# Fitting a minibinder to a Citrobacter freundii glycosyltransferase

This site on a Citrobacter freundii glycosyltransferase posed a problem of mixed chemistry. Aromatic and aliphatic side chains lay among charged groups and loop backbone, so a binder had to bury nonpolar surface without stranding polar atoms away from water. The structures were modeled, and all effects on binding are estimates that no experiment has tested.

Target sequence: MNQDIHVDVILAAHNGAKFIQQQIFSILEQSHTALNLIVTDDGSSDGTVDLIHNISKQDPRVSCHVCNNAAGVVKNFNNGIQFSTADYILFCDQDDVWEKDKIELMLNEIREQEIINGEKVPCLGFSNLRIVDENLNLINDDFYNYSKLDPNNNLALNYLTWRSSVYGCTVIMNSILLKMAGMVPEHIAMHDHWYAFQAARSGKIFYMARPLVNYRQHSANVVGAQQRSTFAR

The 77-residue minibinder that served as the first working design: RYPMLYEGYDLTVEEAAKPIKVGLEMMPDDIKEMIGVKPGEELSNAELLKKDIEYSKDVTEDQLKVLNKIIKILEKE

In silico complex, binder last:
Amino acid sequence: MNQDIHVDVILAAHNGAKFIQQQIFSILEQSHTALNLIVTDDGSSDGTVDLIHNISKQDPRVSCHVCNNAAGVVKNFNNGIQFSTADYILFCDQDDVWEKDKIELMLNEIREQEIINGEKVPCLGFSNLRIVDENLNLINDDFYNYSKLDPNNNLALNYLTWRSSVYGCTVIMNSILLKMAGMVPEHIAMHDHWYAFQAARSGKIFYMARPLVNYRQHSANVVGAQQRSTFAR
Amino acid sequence: RYPMLYEGYDLTVEEAAKPIKVGLEMMPDDIKEMIGVKPGEELSNAELLKKDIEYSKDVTEDQLKVLNKIIKILEKE
Repeated sequence: MNQDIHVDVILAAHNGAKFIQQQIFSILEQSHTALNLIVTDDGSSDGTVDLIHNISKQDPRVSCHVCNNAAGVVKNFNNGIQFSTADYILFCDQDDVWEKDKIELMLNEIREQEIINGEKVPCLGFSNLRIVDENLNLINDDFYNYSKLDPNNNLALNYLTWRSSVYGCTVIMNSILLKMAGMVPEHIAMHDHWYAFQAARSGKIFYMARPLVNYRQHSANVVGAQQRSTFAR
Repeated sequence: RYPMLYEGYDLTVEEAAKPIKVGLEMMPDDIKEMIGVKPGEELSNAELLKKDIEYSKDVTEDQLKVLNKIIKILEKE
């Protein structure tokens, strides 16, 4: 039943040639196959767009939309969001690898939440992550524990007023939320924070404890420890 | 890029104040009452953030240093 439900995955790209193909294939090889992958590119110059075009010739679920004036992640995601028509939307970064059942599990859960809370209620879910190195070797299998962040804090609207630990690459949302919240406003720092805040304000947020994204670290440093030390600057 | 992971590490204090102001302005009345705002009481964004911080039992000293700078920016509204 849920296998026939179409979802849109919005992938933001900028000079992603090194990792983007592996990320794209982790989406195309999902157990849930009824999807469109909407790639939005912020003016790549490293062959990223050519890689995406070659993939789209082999798989019609992939499209590429270049945004030559997107100066940053929010404007790039807004460029991709405008092409979404599915009832469920996921956000995707160019340099991770998704678990094979991520879309299936997240779609099942958000639909169950809609049954509980109402099908016209704006709804957003997010999951845990694994931390991996550039070669996908496991660093830690519980990002929130490792980072000393409590993901359940994101269920409270007052918490979200000035902070968020909702990671865009772990998000599923319904089109009700997208239509209610609209495109991300100019002064908003991050798309994932915007939609999490709007869902908490007018709808429902839920957390899935399962790590569904292999979150790639490029600097090879422990993420949580670096974050704490940079506050001291 | 603005990584939310860093709680504003990759943002200047001035850059972080803008999205926080949006969140404070959109706070519903029932949430304002939960954090200690009286019915009908009108608070500035700076005063509202102070109430939210007081209600939040998990604010670290490092976070508070950044938040105090943001409060000063909001007091100029």

## P3L, Y6T and M26I

The variant combining P3L, Y6T and M26I was computed to be unfavorable and was dropped. Binder P3 and Y6 had lacked steady contacts, whereas M26 in helix 2 had rested against target W194, F197 and R201. The variant could not be placed reliably, leaving its contacts unknown.

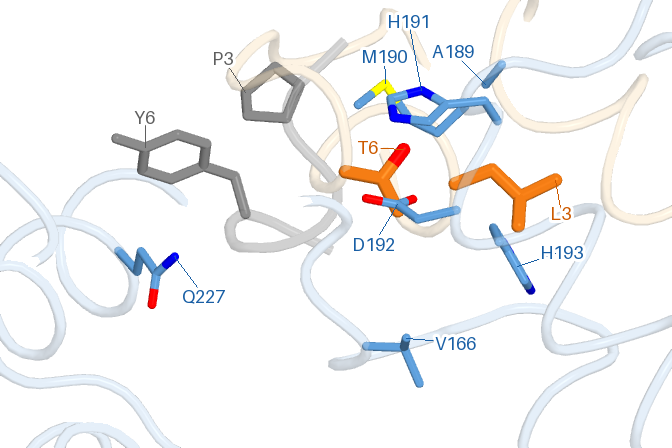
Y6T and P3L overlaid on the earlier pose near target M190 and H193, with old side chains gray, new ones orange and target residues blue. The close-ups each come from a single predicted structure, whose polar contacts are dashed; the discussion ignores those that don't recur across predictions.

## M4F, G8K and G23F

Together, M4F, G8K and G23F were computed to be strongly favorable, giving a new working design. In helix 2, G23 had only grazed target T161 and F197; F23 packed against both, plus I188, H193 and W194, apparently filling a vacant pocket. Two previously idle binder positions also engaged: F4 met target W162, while K8 lay against target Y167 and hydrogen-bonded to the S164 and V166 backbone. The pose shifted, and no single edit could take the credit.

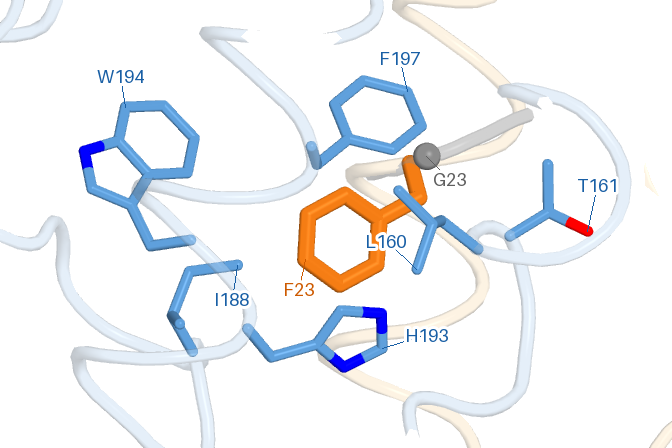
G23F among target T161, I188, H193, W194 and F197.

## F4W and D52T

The F4W and D52T pair was computed to be roughly neutral and was not kept. Either ring at binder position 4 contacted target W162. In helix 4, T52 still touched target N158 but lacked the aspartate's hydrogen bonds to N158 and T161. Those bonds may have been worth little, or the larger ring may have compensated.

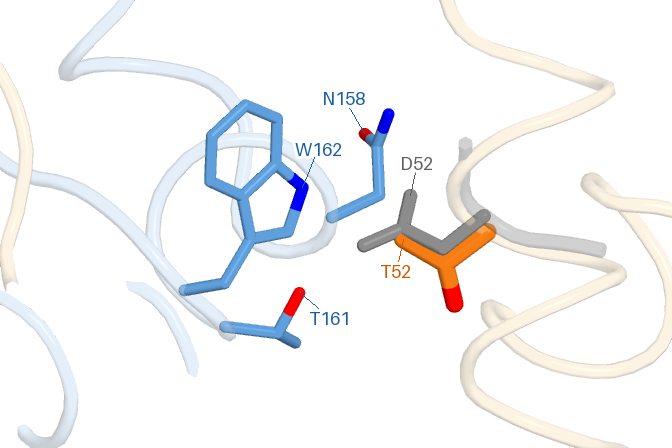
D52T beside target N158, T161 and W162.

## D10A and I20N

D10A with I20N was computed to be unfavorable, so the working design stood. Binder position 10 had no steady partner in either form. N20, like isoleucine, lay against target W162, and it added a hydrogen bond to the T161 backbone. That bond perhaps failed to repay the cost of burying an amide.

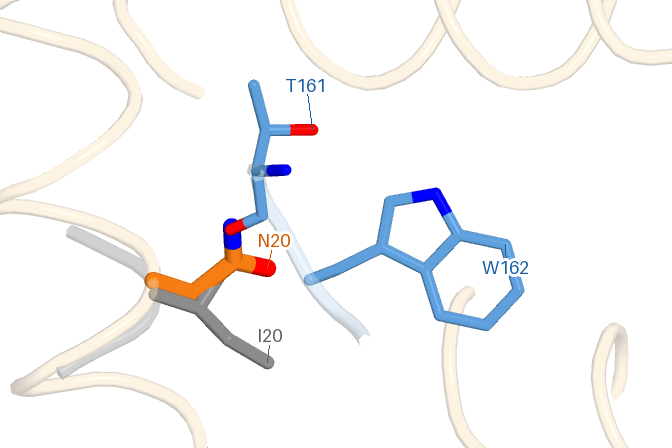
I20N beside target T161 and W162.

## K18D, I20L and M26Q

Three helix 2 edits, K18D, I20L and M26Q, were computed to be strongly unfavorable and were discarded. K18 had contacted target H187, I20 target W162, and M26 the target patch around W194. No dependable pose emerged to show which loss mattered.

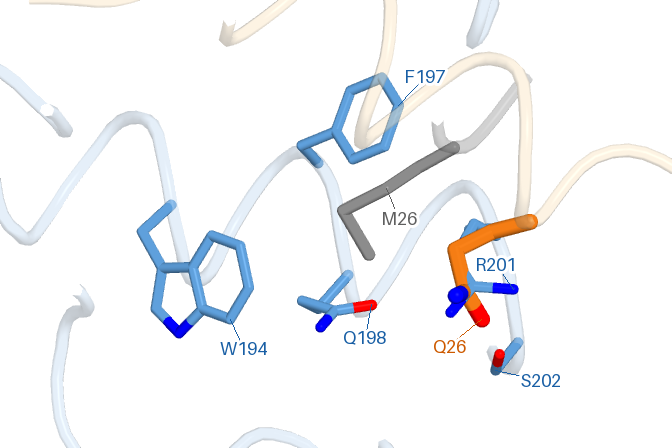
M26Q overlaid on the earlier pose near target W194, F197 and R201.

## D58L

On its own, D58L was computed to be unfavorable. This binder loop aspartate had formed a salt bridge with target R163, which leucine merely brushed, and binder P3 also lost contact with target S164 and S165. The missing charge pair was the simplest explanation, and D58 stayed.

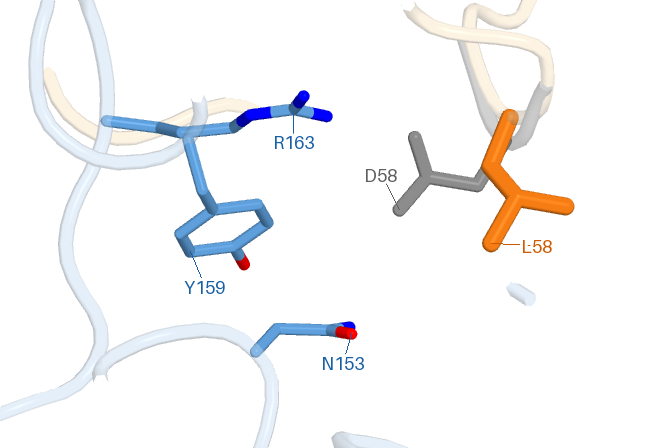
D58L near target N153, Y159 and R163.

## K8E, F23W and I31V

The combined effect of K8E, F23W and I31V was computed to be strongly unfavorable, and none was retained. E8 lost the lysine's hydrogen bonds to the target backbone, as expected of a carboxylate that cannot donate them. W23 kept the pocket contacts and hydrogen-bonded to target H193, but the pose moved, possibly to accommodate its bulk. In helix 3, the shorter V31 scarcely reached target L157.

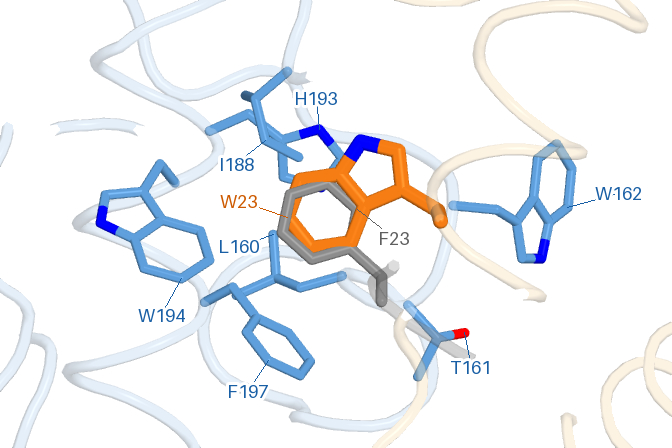
F23W among target T161, W162, I188, H193, W194 and F197.

## M26N and D58E

M26N plus D58E was computed to be strongly unfavorable and was set aside. The edits altered both the methionine lying on target W194 and F197 and the acid paired with target R163. Without a trustworthy pose, the cause remained unresolved.

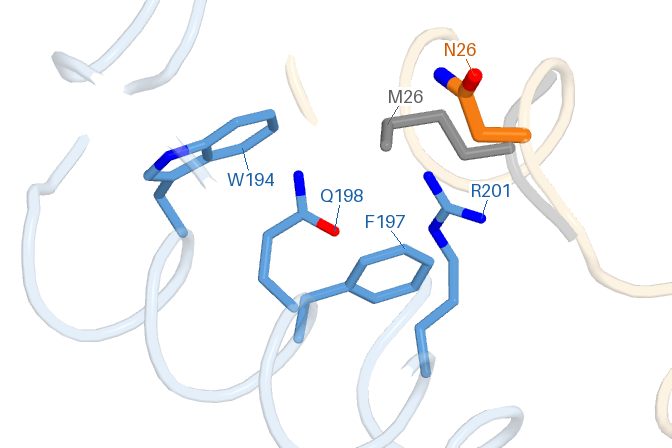
M26N overlaid on the earlier pose near target W194, F197 and R201.

## P19M

The single edit P19M was computed to be favorable and entered the working design. Proline in helix 2 had touched target H187 and I188; methionine covered I188 and A189. As the pose adjusted, binder L11 also reached A189, although P3 left target S164 and S165. A longer, flexible nonpolar side chain probably fitted this loop better, and removing proline may also have eased the helix.

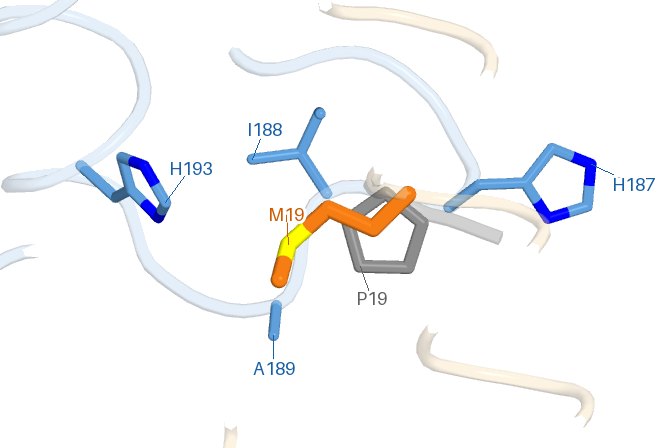
P19M beside target H187, I188, A189 and H193.

## D52R and D62W

The variant carrying D52R and D62W was computed to be unfavorable and went no further. R52 hydrogen-bonded to the backbone of target N158 but lost the bond to T161 and approached R163, suggesting charge repulsion. In helix 5, D62 had skimmed target T230, and tryptophan found no steady partner. The shifted pose also separated binder F23 from target W194.

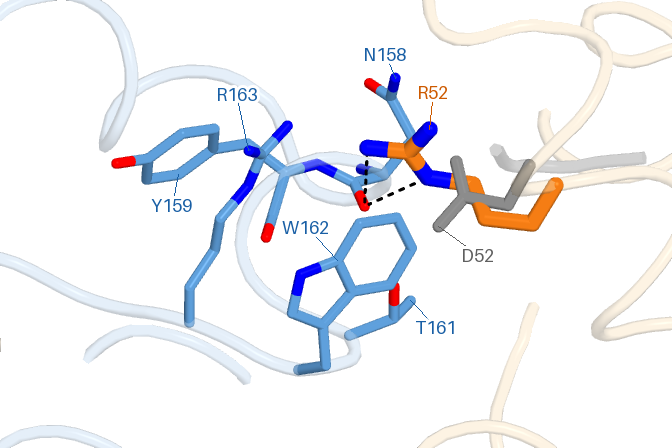
D52R near target N158, T161 and R163.

## Q63E and I70V

In helix 5, Q63E and I70V were computed to be favorable, and both were carried forward. Local contacts did not explain this: position 63 lay on target W162 before and after, and position 70 had no steady contact. The gain may have come from a shift in pose, which brought binder P3 against target L149 and made main-chain hydrogen bonds from P3 to target S164 and from binder L5 to target W162.

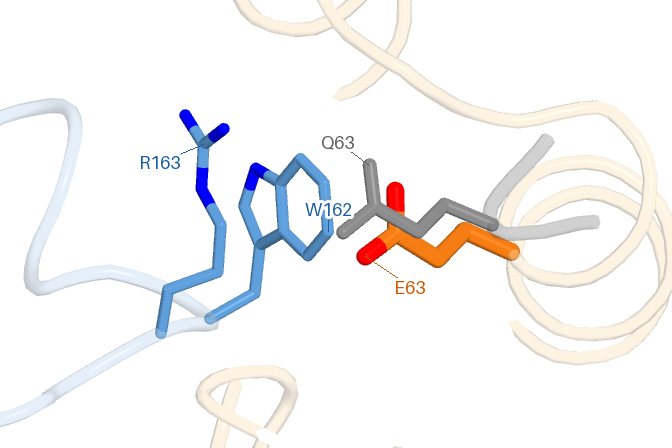
Q63E beside target W162 and R163.

## Y9F, D10A and E63T

Y9F, D10A and E63T were jointly computed to be unfavorable and were not adopted. By now, binder Y9 packed against target A189, M190 and H193 and hydrogen-bonded to the histidine, while binder D10 paired with target R233. The variant lost all these contacts, although T63 still met target W162. The hydroxyl and carboxylate may have helped anchor helix 1 and the following loop.

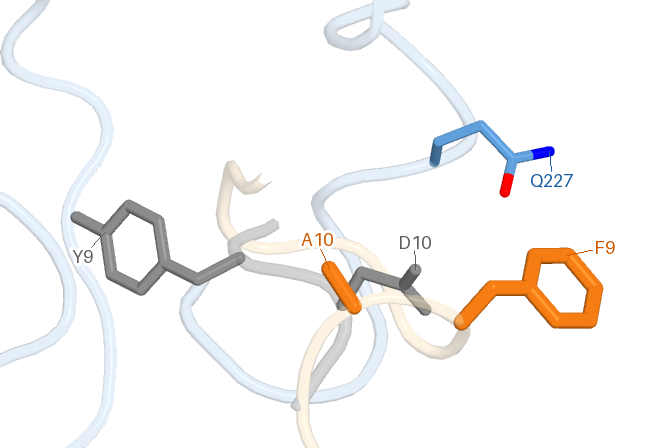
Y9F and D10A near target Q227, with the old binder overlaid on the new pose.

## P3F, D10G and M26K

Combining P3F, D10G and M26K was computed to be unfavorable, leaving the working design unchanged. F3 lost the proline's contacts with target L149 and S164, and G10 gave up the salt bridge to target R233. K26 preserved the methionine's packing partners, so the N-terminal losses offered the more visible explanation.

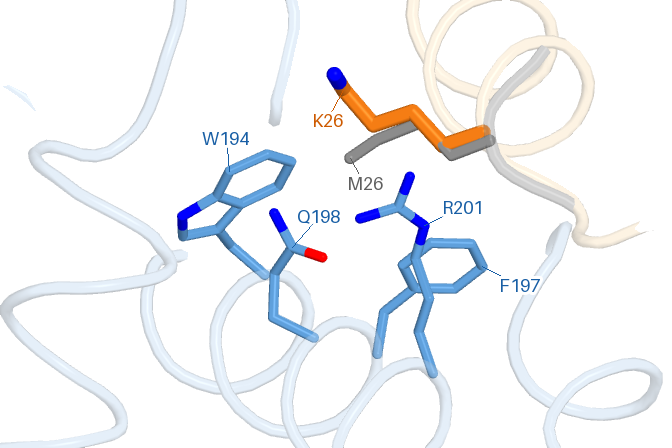
M26K beside target W194, F197 and R201.

## K18E, F23L and M26Y

The helix 2 set K18E, F23L and M26Y was computed to be unfavorable and was dropped. All three positions kept their target partners, so the contacts gave no clear cause. Leucine may have filled the pocket at target W194 and F197 less completely than phenylalanine.

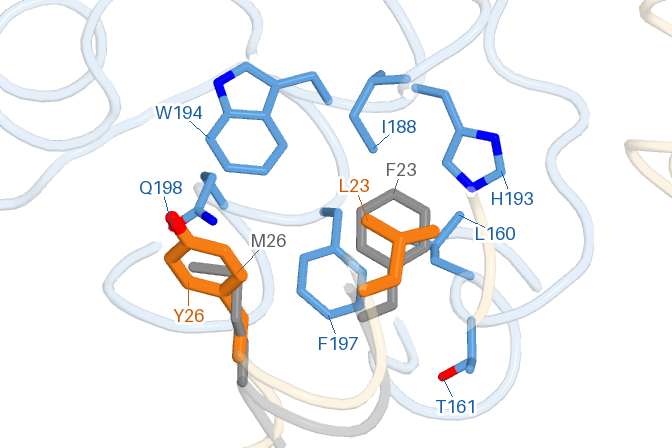
F23L and M26Y near target I188, H193, W194 and F197.

## V59I

V59I was computed to make essentially no difference, and valine stayed. Both side chains reached target W162 from a binder loop. Binder R1 gained contact with target S147 while D58 lost its salt bridge to target R163, changes that may have offset each other.

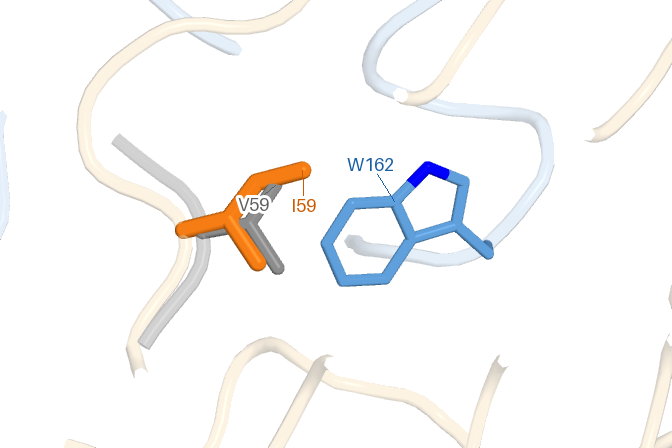
V59I beside target W162.

## M26H, I31M and D52N

Taken together, M26H, I31M and D52N were computed to be unfavorable and were not kept. H26 retained the methionine's partners, M31 added target N158 to L157, and N52 still hydrogen-bonded to target N158 and T161. However, the pose shifted and binder P3 and L5 lost their main-chain bonds to the target, a plausible cost.

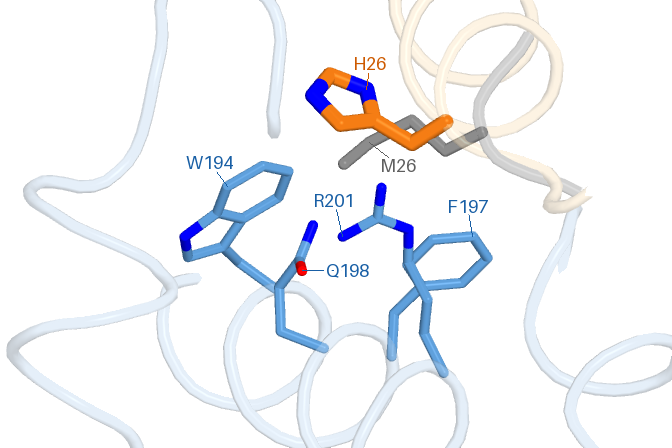
M26H beside target W194, F197 and R201.

## The resulting design

The best design carried M4F, G8K, P19M, G23F, Q63E and I70V. It was computed to be far more favorable than the start, with a confidently predicted interface.

Final sequence: RYPFLYEKYDLTVEEAAKMIKVFLEMMPDDIKEMIGVKPGEELSNAELLKKDIEYSKDVTEDELKVLNKVIKILEKE

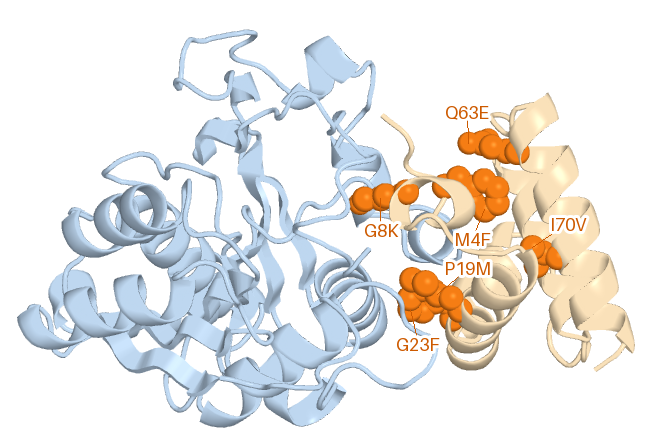
The final complex, with the target pale blue, the binder pale orange and side chains that differ from the start as orange spheres.

The predictions favored a nonpolar face on binder helix 2: phenylalanine at 23 in the pocket lined by target H193, W194 and F197, methionine at 19 over target I188 and A189, and isoleucine at 20 on target W162. Methionine also appeared preferable at 26, although it was never replaced alone.

Around that core, they favored an aromatic ring at binder position 4, lysine at 8 donating to the target backbone, tyrosine at 9 beside target H193, and aspartates at 10 and 58 facing target R233 and R163. Of these preferences, only M19 and D58 rested on single edits. The models argued against removing the charge at 58 and, more tentatively, against an acid at 8, an amide at 20, tryptophan or leucine at 23, a positive charge at 52, or disturbing the main-chain bonds of binder P3 and L5.